The surface this nanobody covered on the bacterial cold shock protein CspD was made mostly of β-strands and the short loops between them, with exposed hydrophobic side chains lying among serines and charged residues. All structures and binding effects described here were predicted by computation, and none was measured in a laboratory.

Target sequence: MAEGKIKRVTDKGFGFIETDSGSDMFFHSSALEGVNYDDLREGQLVSYNVGSGPKGPRAENVQLLED

Starting nanobody: QVQLQESGGGLVQPGGSLRLSCAASGFTFSSYNMSWVRQAPEKGLEWVSTIGSKNGTTYYKDSVKGRFTVSRDNAKNTLYLQMNSLKPEDAAQYYCARLESSYIMFEDWEDLLRGQGTQVTVSS

Predicted structure:
């Protein structure tokens, strides 16, 4: 399990999480748990697991950490 | 001129090993996330592994995890892929690819800057 901060939320149903390494981790809206994609905002803290996608690694099991 | 040159492919038996190399030139190699992708005959491109530019964090497709190791030598501008326990399904043309942003995945296969590839054949 890793932690990061929502960096970008697109209007195409995917976004990116800023990681400690300075690289951005892709997530699809289907990976969200307990939050709607349309409610996500940049800067929110999340936890996630690293999984595999067809074009590279992606975040899975993405959950908000903020209150 | 940005160039990526893959080498090290060949014919191996199932369970064998190969080490692929990718020589990079024409750009600041140490600043870019790099990936290995592959393409089997009559198949689309498939992501295999990614290595980050900053701290060298590595990522692997599930089916190769534990068998393949990606690494880089920024002093030599070279990306490596050590492939162990090779299986017939690993046979493909392997490409070294430069990612165009801070992302560790690519958005479009058409925009993927890659070399001409090196062939890996696995047969008994």
């Amino acid at each position: 399990m890793a932690e990061g901060k929502i960096k970008r939320v697109t209007d195409k149903g995917f976004g990116f999480i800023e990681t400690d390494s300075g690289s951005d981790m892709f997530f699809h809206s289907s990976a969200l748990e307990g939050v709607n994609y349309d409610d996500l905002r940049e800067g929110q803290l999340v936890s996630y697991n690293v999984g595999s996608g067809p074009k590279g690694p992606r975040a899975e099991n993405v959950q908000l950490l903020e209150d | 001129q940005v160039q990526l040159q893959e080498s090290g492919g060949g014919l191996v038996q199932p369970g064998g090993s190969l080490r692929l190399s990718c020589a990079a030139s024409g750009f600041t190699f140490s600043s870019y996330n790099m990936s290995w992708v592959r393409q089997a005959p009559e198949k689309g491109l498939e992501w295999v592994s990614t290595i980050g530019s900053k701290n060298g964090t590595t990522y692997y497709k599930d089916s190769v995890k534990g068998r393949f190791t990606v690494s880089r030598d920024n002093a030599k501008n070279t990306l490596y892929l050590q492939m162990n326990s090779l299986k017939p399904e690993d046979a493909a043309q392997y490409y070294c690819a430069r990612l165009e942003s801070s992302y560790i995945m690519f958005e479009d296969w058409e925009d993927l800057l890659r070399g001409q590839g090196t062939q890996v054949t696995v047969s008994s």

Residues are numbered sequentially along each chain, not by an antibody scheme. At the start, the binder's CDR3 ran from target Asp24 to target Lys55, making backbone hydrogen bonds at both. CDR1, CDR2 and part of the framework supplied the other contacts. Each mutant was compared with its parent, meaning the best design up to that point.

The first mutation was Met105 to Val in CDR3, where the methionine lay against target Phe26, Lys55 and Gly56. Predicted binding stayed about the same, so Met105 was kept. The shorter valine reached only Phe26, which suggests that the other contacts added little.

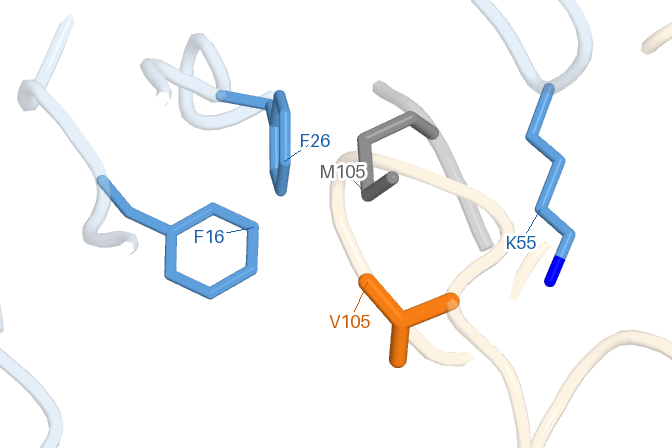
Met105 to Val, with the old side chain in gray, the new one in orange, and target Phe16, Phe26 and Lys55 in blue. Each close-up shows one of several predicted models, with close polar atoms joined by dashes; the text goes by what most predictions agree on, which may be fewer bonds.

Ser102 to His changed a CDR3 residue that paired backbone to backbone with target Asp24 and made a further hydrogen bond to it. This mutant was predicted to bind about as tightly as the parent and was set aside. Histidine preserved the backbone pairing and rested against Asp24, perhaps making up for the other hydrogen bond.

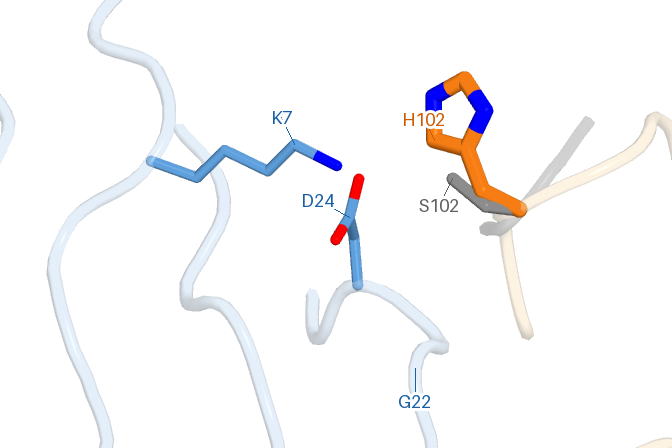
Ser102 to His, shown with target Lys7, Gly22 and Asp24.

Met105 to Trp put a bulky ring where methionine touched target Phe26, Lys55 and Gly56. It made no real difference to predicted binding, and methionine stayed. Tryptophan met target Phe14 and Phe26, while binder Phe106 lost its backbone hydrogen bond with Lys55. The gain in aromatic contact and that loss may have cancelled out.

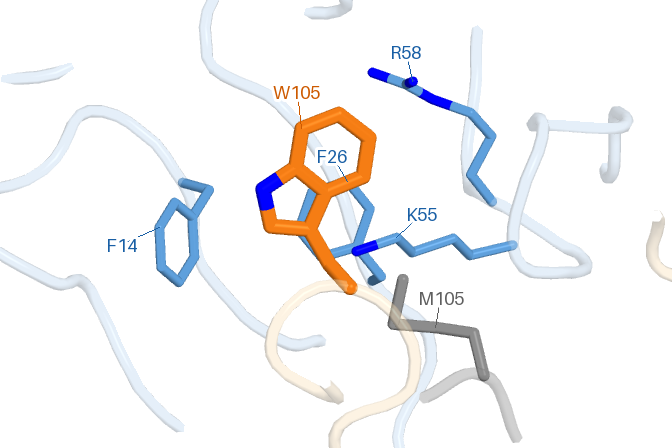
Met105 to Trp, shown with target Phe14, Phe26, Lys55 and Arg58.

In CDR2, Lys54 to Leu replaced a side chain that only grazed target Ser21. Binding was predicted to be essentially unchanged, and the mutation was dropped. Leucine settled against target Ser21 and Gly22, but such small residues probably offered it little hydrophobic surface to bury.

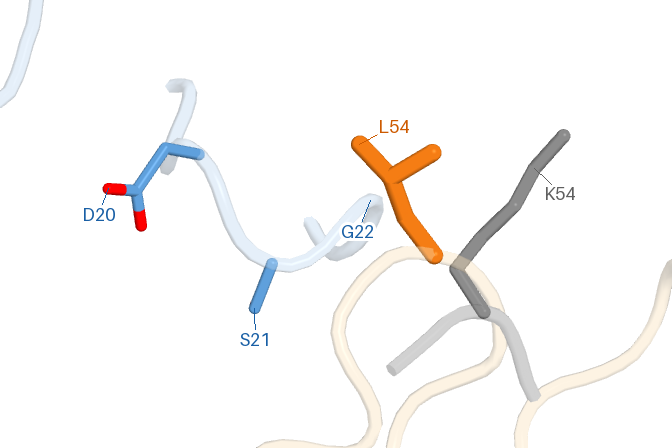
Lys54 to Leu, shown with target Asp20, Ser21 and Gly22.

Ile104 to Ser put a small polar group in CDR3 where isoleucine sat on target Met25 and Pro57. The mutant was predicted to bind much like the parent, which was retained. Serine made no lasting target contact. Binder Ser102 lost its backbone pairing with Asp24, Tyr103 its hydrogen bond to target Arg8, and Met105 its contact with Phe26. New packing of binder Asn33 on target Ser23 and binder Phe106 on Phe26 may have compensated, though the contacts do not fully explain the tolerance.

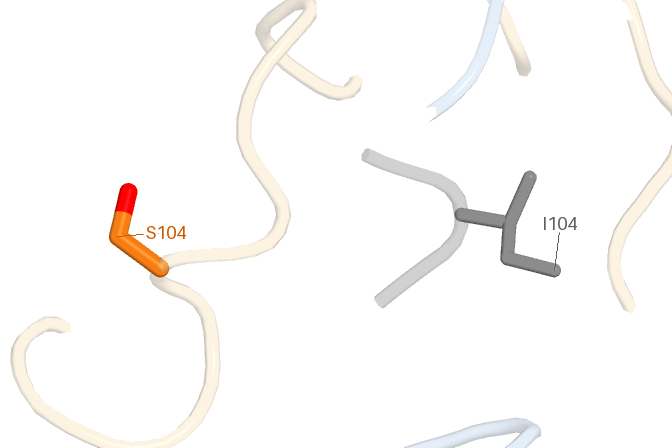
Ile104 to Ser, with no target residue close enough to be drawn.

Next came Tyr103 to Arg, at a CDR3 tyrosine that hydrogen-bonded to target Arg8 and leaned on Phe16 and Asp24. The mutation was predicted to boost binding greatly, and this mutant became the parent. Yet arginine held no steady contact with the target. Elsewhere, binder Ile104 gained contact with Asp24, and binder Tyr60 lost a backbone hydrogen bond to target Ser52. A positive charge near the acidic Asp24 may have helped, but these contacts do not account for so large a gain.

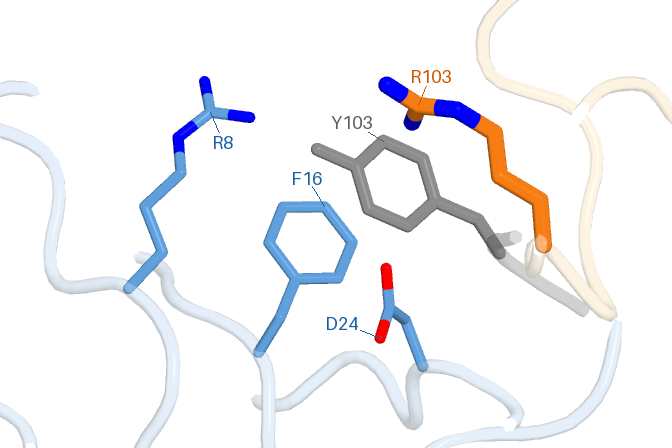
Tyr103 to Arg, shown with target Arg8, Phe16 and Asp24.

With Arg103 in place, Asn55 to Phe changed a CDR2 residue that just brushed target Ser21. No appreciable change in binding was predicted, so Asn55 remained. The ring made fuller contact with Ser21, but as at binder position 54, covering this polar edge seemed to be worth little.

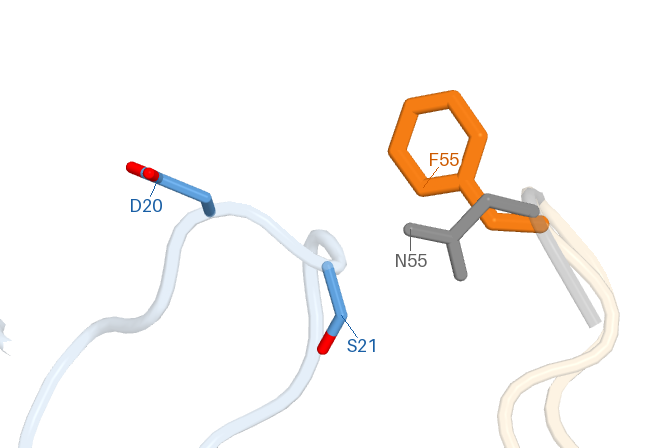
Asn55 to Phe, shown with target Asp20 and Ser21.

Phe106 to Asp introduced a negative charge at the CDR3 residue whose backbone paired with that of target Lys55. This mutant was predicted to bind far more weakly and was discarded. It could not be placed on the target with confidence, so its contacts are uncertain. An acid near a lysine can look attractive, but the cost of stripping water from it and losing a hydrophobic side chain may have outweighed any attraction.

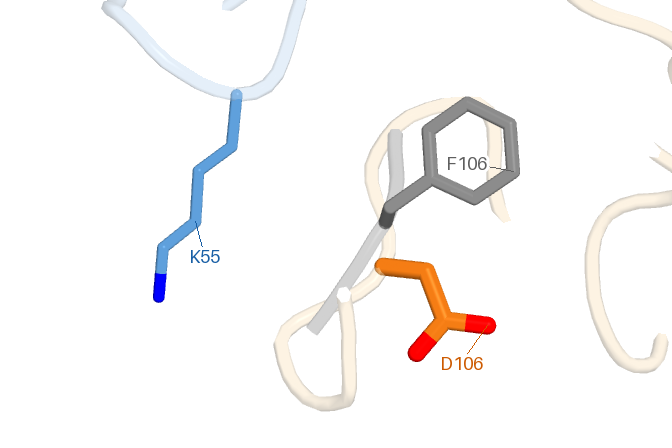
Phe106 to Asp, shown with target Lys55.

Further along CDR3, Trp109 to Tyr exchanged the ring that lay against target Lys55. The change was predicted to weaken binding, and tryptophan was kept. Tyrosine still touched Lys55 and even added a hydrogen bond to the backbone of target Pro54. The broader indole probably covered the lysine better, and a new hydrogen bond often gains little because it replaces one with water.

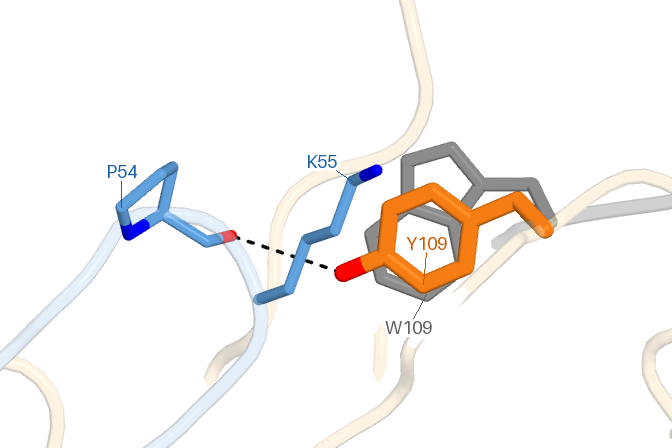
Trp109 to Tyr, shown with target Pro54 and Lys55.

Ile104 to Asp placed a carboxylate where isoleucine now touched target Asp24, Met25 and Pro57. It was predicted to diminish binding sharply and was not carried forward. The binder shifted on the target, leaving the aspartate in only glancing contact with target Arg8. Binder Ser102 lost its hydrogen bonds with Asp24 and Met105 left Phe26, although binder Asn33 and Lys54 gained contacts with target Ser23 and Ser21, respectively. Since serine had been tolerated here in the earlier parent, the likely trouble was a negative charge beside Asp24 and a hydrophobic patch.

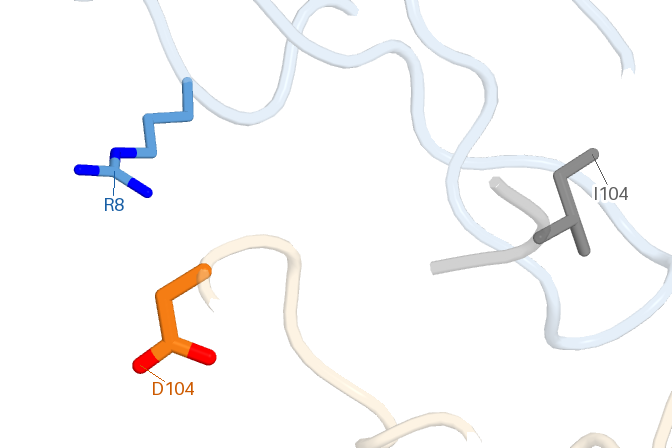
Ile104 to Asp, shown with target Arg8.

Arg103 to Ser removed the long, charged CDR3 side chain, which had no stable partner on the target. The mutant was predicted to bind more weakly, so arginine stayed. Serine found no partner either, and direct contacts therefore do not explain the difference. Longer-range attraction between arginine and target Asp24 would fit its advantage over both serine and tyrosine.

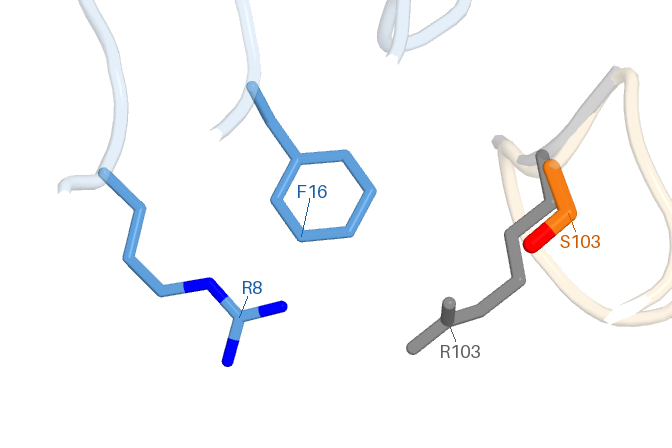
Arg103 to Ser, shown with target Arg8 and Phe16.

Leu112 to Ala trimmed another CDR3 residue without a persistent target contact. Predicted binding held about level, and the parent was unchanged. Alanine also stayed clear of the target, as expected for a position outside the interface.

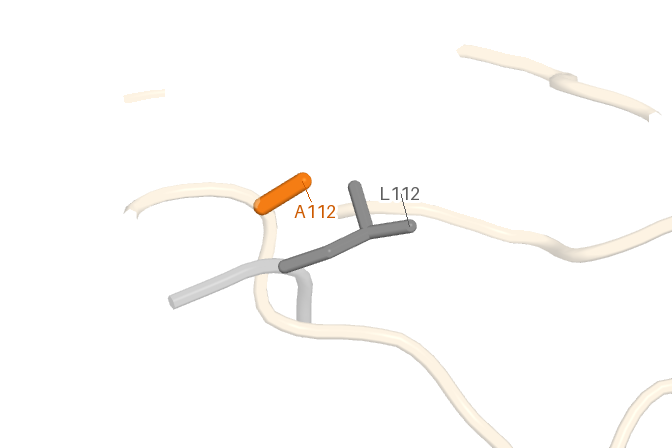
Leu112 to Ala, with no target residue near enough to be drawn.

Phe106 to Ile swapped a ring for a branched aliphatic side chain at the residue paired with the backbone of target Lys55. This mutant was predicted to bind more tightly and took over as the parent. Isoleucine kept the backbone bond and also packed against Lys55. Meanwhile, binder Arg103 came to rest on target Phe16 and formed a salt bridge with Asp24. A β-branched residue favors an extended backbone, so it may have helped seat this whole stretch of CDR3.

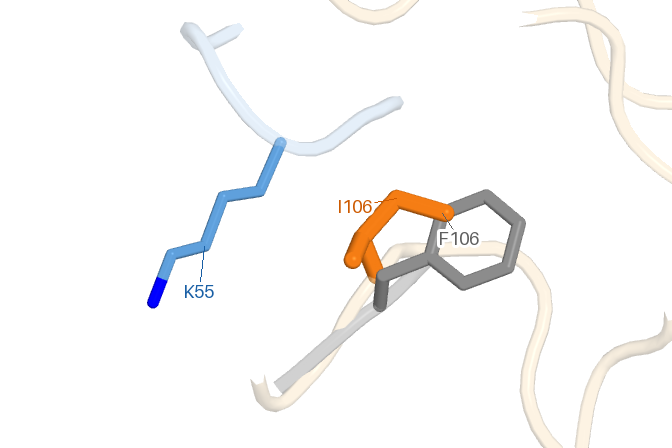
Phe106 to Ile, shown with target Lys55.

In the parent carrying Arg103 and Ile106, Tyr59 to His altered a CDR2 ring that spanned target Met25, Val50 and Pro57. The mutation was predicted to diminish binding and was left behind. Histidine retained only Pro57, so the smaller, more polar ring probably covered too little of this hydrophobic patch.

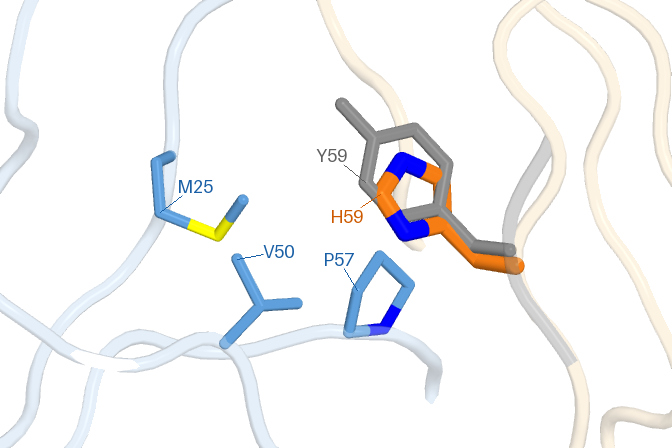
Tyr59 to His, shown with target Met25, Val50 and Pro57.

Ile104 to Leu moved the branch point of the side chain lying on target Asp24, Met25 and Pro57. It was predicted to strengthen binding, and Leu104 joined Arg103 and Ile106 in the parent. Leucine gave up Pro57 and lay along target Ser23, Asp24 and Met25. The two isomers are alike in size and hydrophobicity, so a closer fit to this strand is the likely explanation.

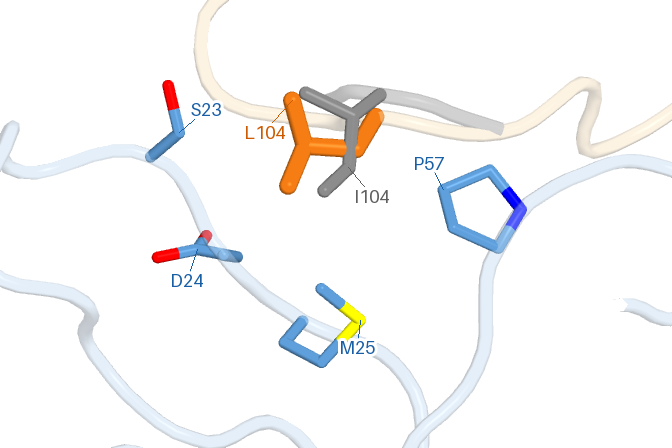
Ile104 to Leu, shown with target Ser23, Asp24, Met25 and Pro57.

Leu104 to Asn put a polar amide of similar shape in place of the leucine on target Ser23, Asp24 and Met25. The result was predicted to bind more weakly, and leucine was retained. Asparagine touched only target Pro57, and binder Arg103 ended up near the like charge of target Lys7. Losing leucine's fit along the strand probably mattered, and repulsion may have added to the cost.

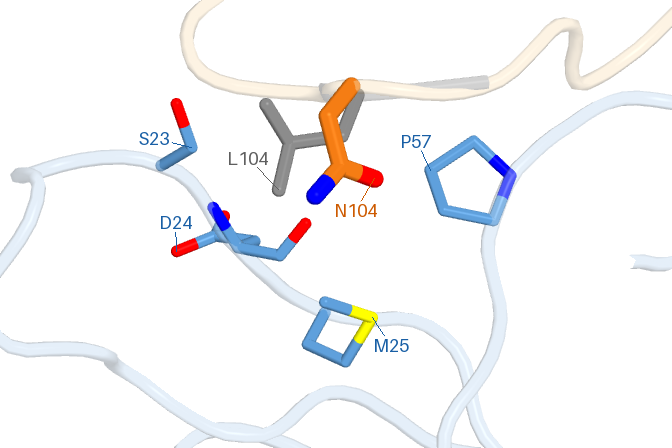
Leu104 to Asn, shown with target Ser23, Asp24, Met25 and Pro57.

Ile106 to Asn brought the same amide to the position that both packed against target Lys55 and bonded to its backbone. This was predicted to weaken binding severely, so Ile106 stayed. Asparagine hardly reached Lys55, and the salt bridge between binder Arg103 and target Asp24 disappeared. With neutral asparagine and charged aspartate both faring badly, this position appeared to need a hydrophobic side chain to hold the backbone pairing in place.

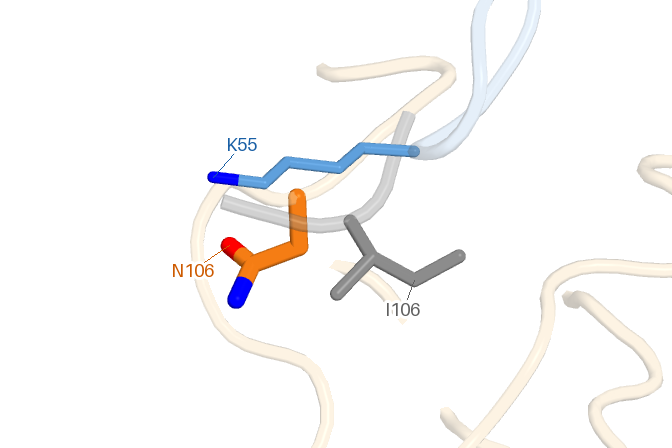
Ile106 to Asn, shown with target Lys55.

The best design of the series carried Tyr103 to Arg, Ile104 to Leu and Phe106 to Ile. It was predicted to bind far more tightly than the starting nanobody, and its interface was modelled with confidence.

Final sequence: QVQLQESGGGLVQPGGSLRLSCAASGFTFSSYNMSWVRQAPEKGLEWVSTIGSKNGTTYYKDSVKGRFTVSRDNAKNTLYLQMNSLKPEDAAQYYCARLESSRLMIEDWEDLLRGQGTQVTVSS

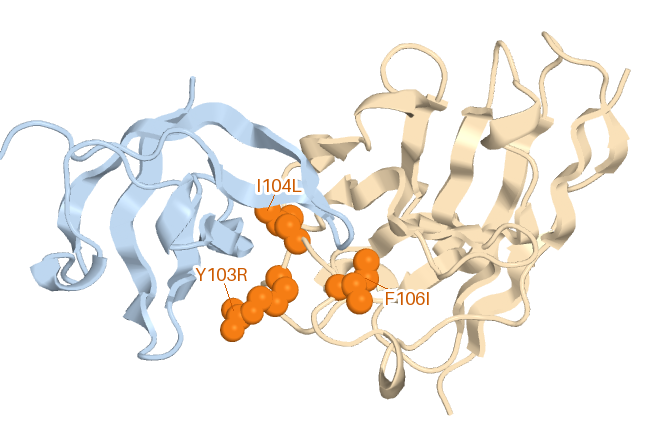
The whole final complex, with the target in pale blue, the binder in pale orange, and binder Arg103, Leu104 and Ile106 as orange spheres.

For this target, the predictions favored a CDR3 anchored by backbone hydrogen bonds, from binder position 102 to target Asp24 and from positions 106 and 107 to target Lys55. Within that stretch they preferred arginine at 103, which reached target Asp24 and Phe16 in the final design despite the nearby positive charge of target Arg8. They also preferred leucine at 104 and a hydrophobic residue at 106, with isoleucine ahead of phenylalanine. Large aromatics did best on either side, with binder Tyr59 over target Met25, Val50 and Pro57, and binder Trp109 against Lys55. Binder Asn33, Trp47 and Asp62 also contacted the target but were never varied.

The substitutions tried at binder positions 54, 55, 102, 105 and 112 left predicted binding about where it was, even when they added contacts. The predictions argued most strongly against aspartate at 104 and against aspartate or asparagine at 106. They also disfavored trading Leu104 for asparagine, giving up Arg103, and shrinking the rings at 59 and 109.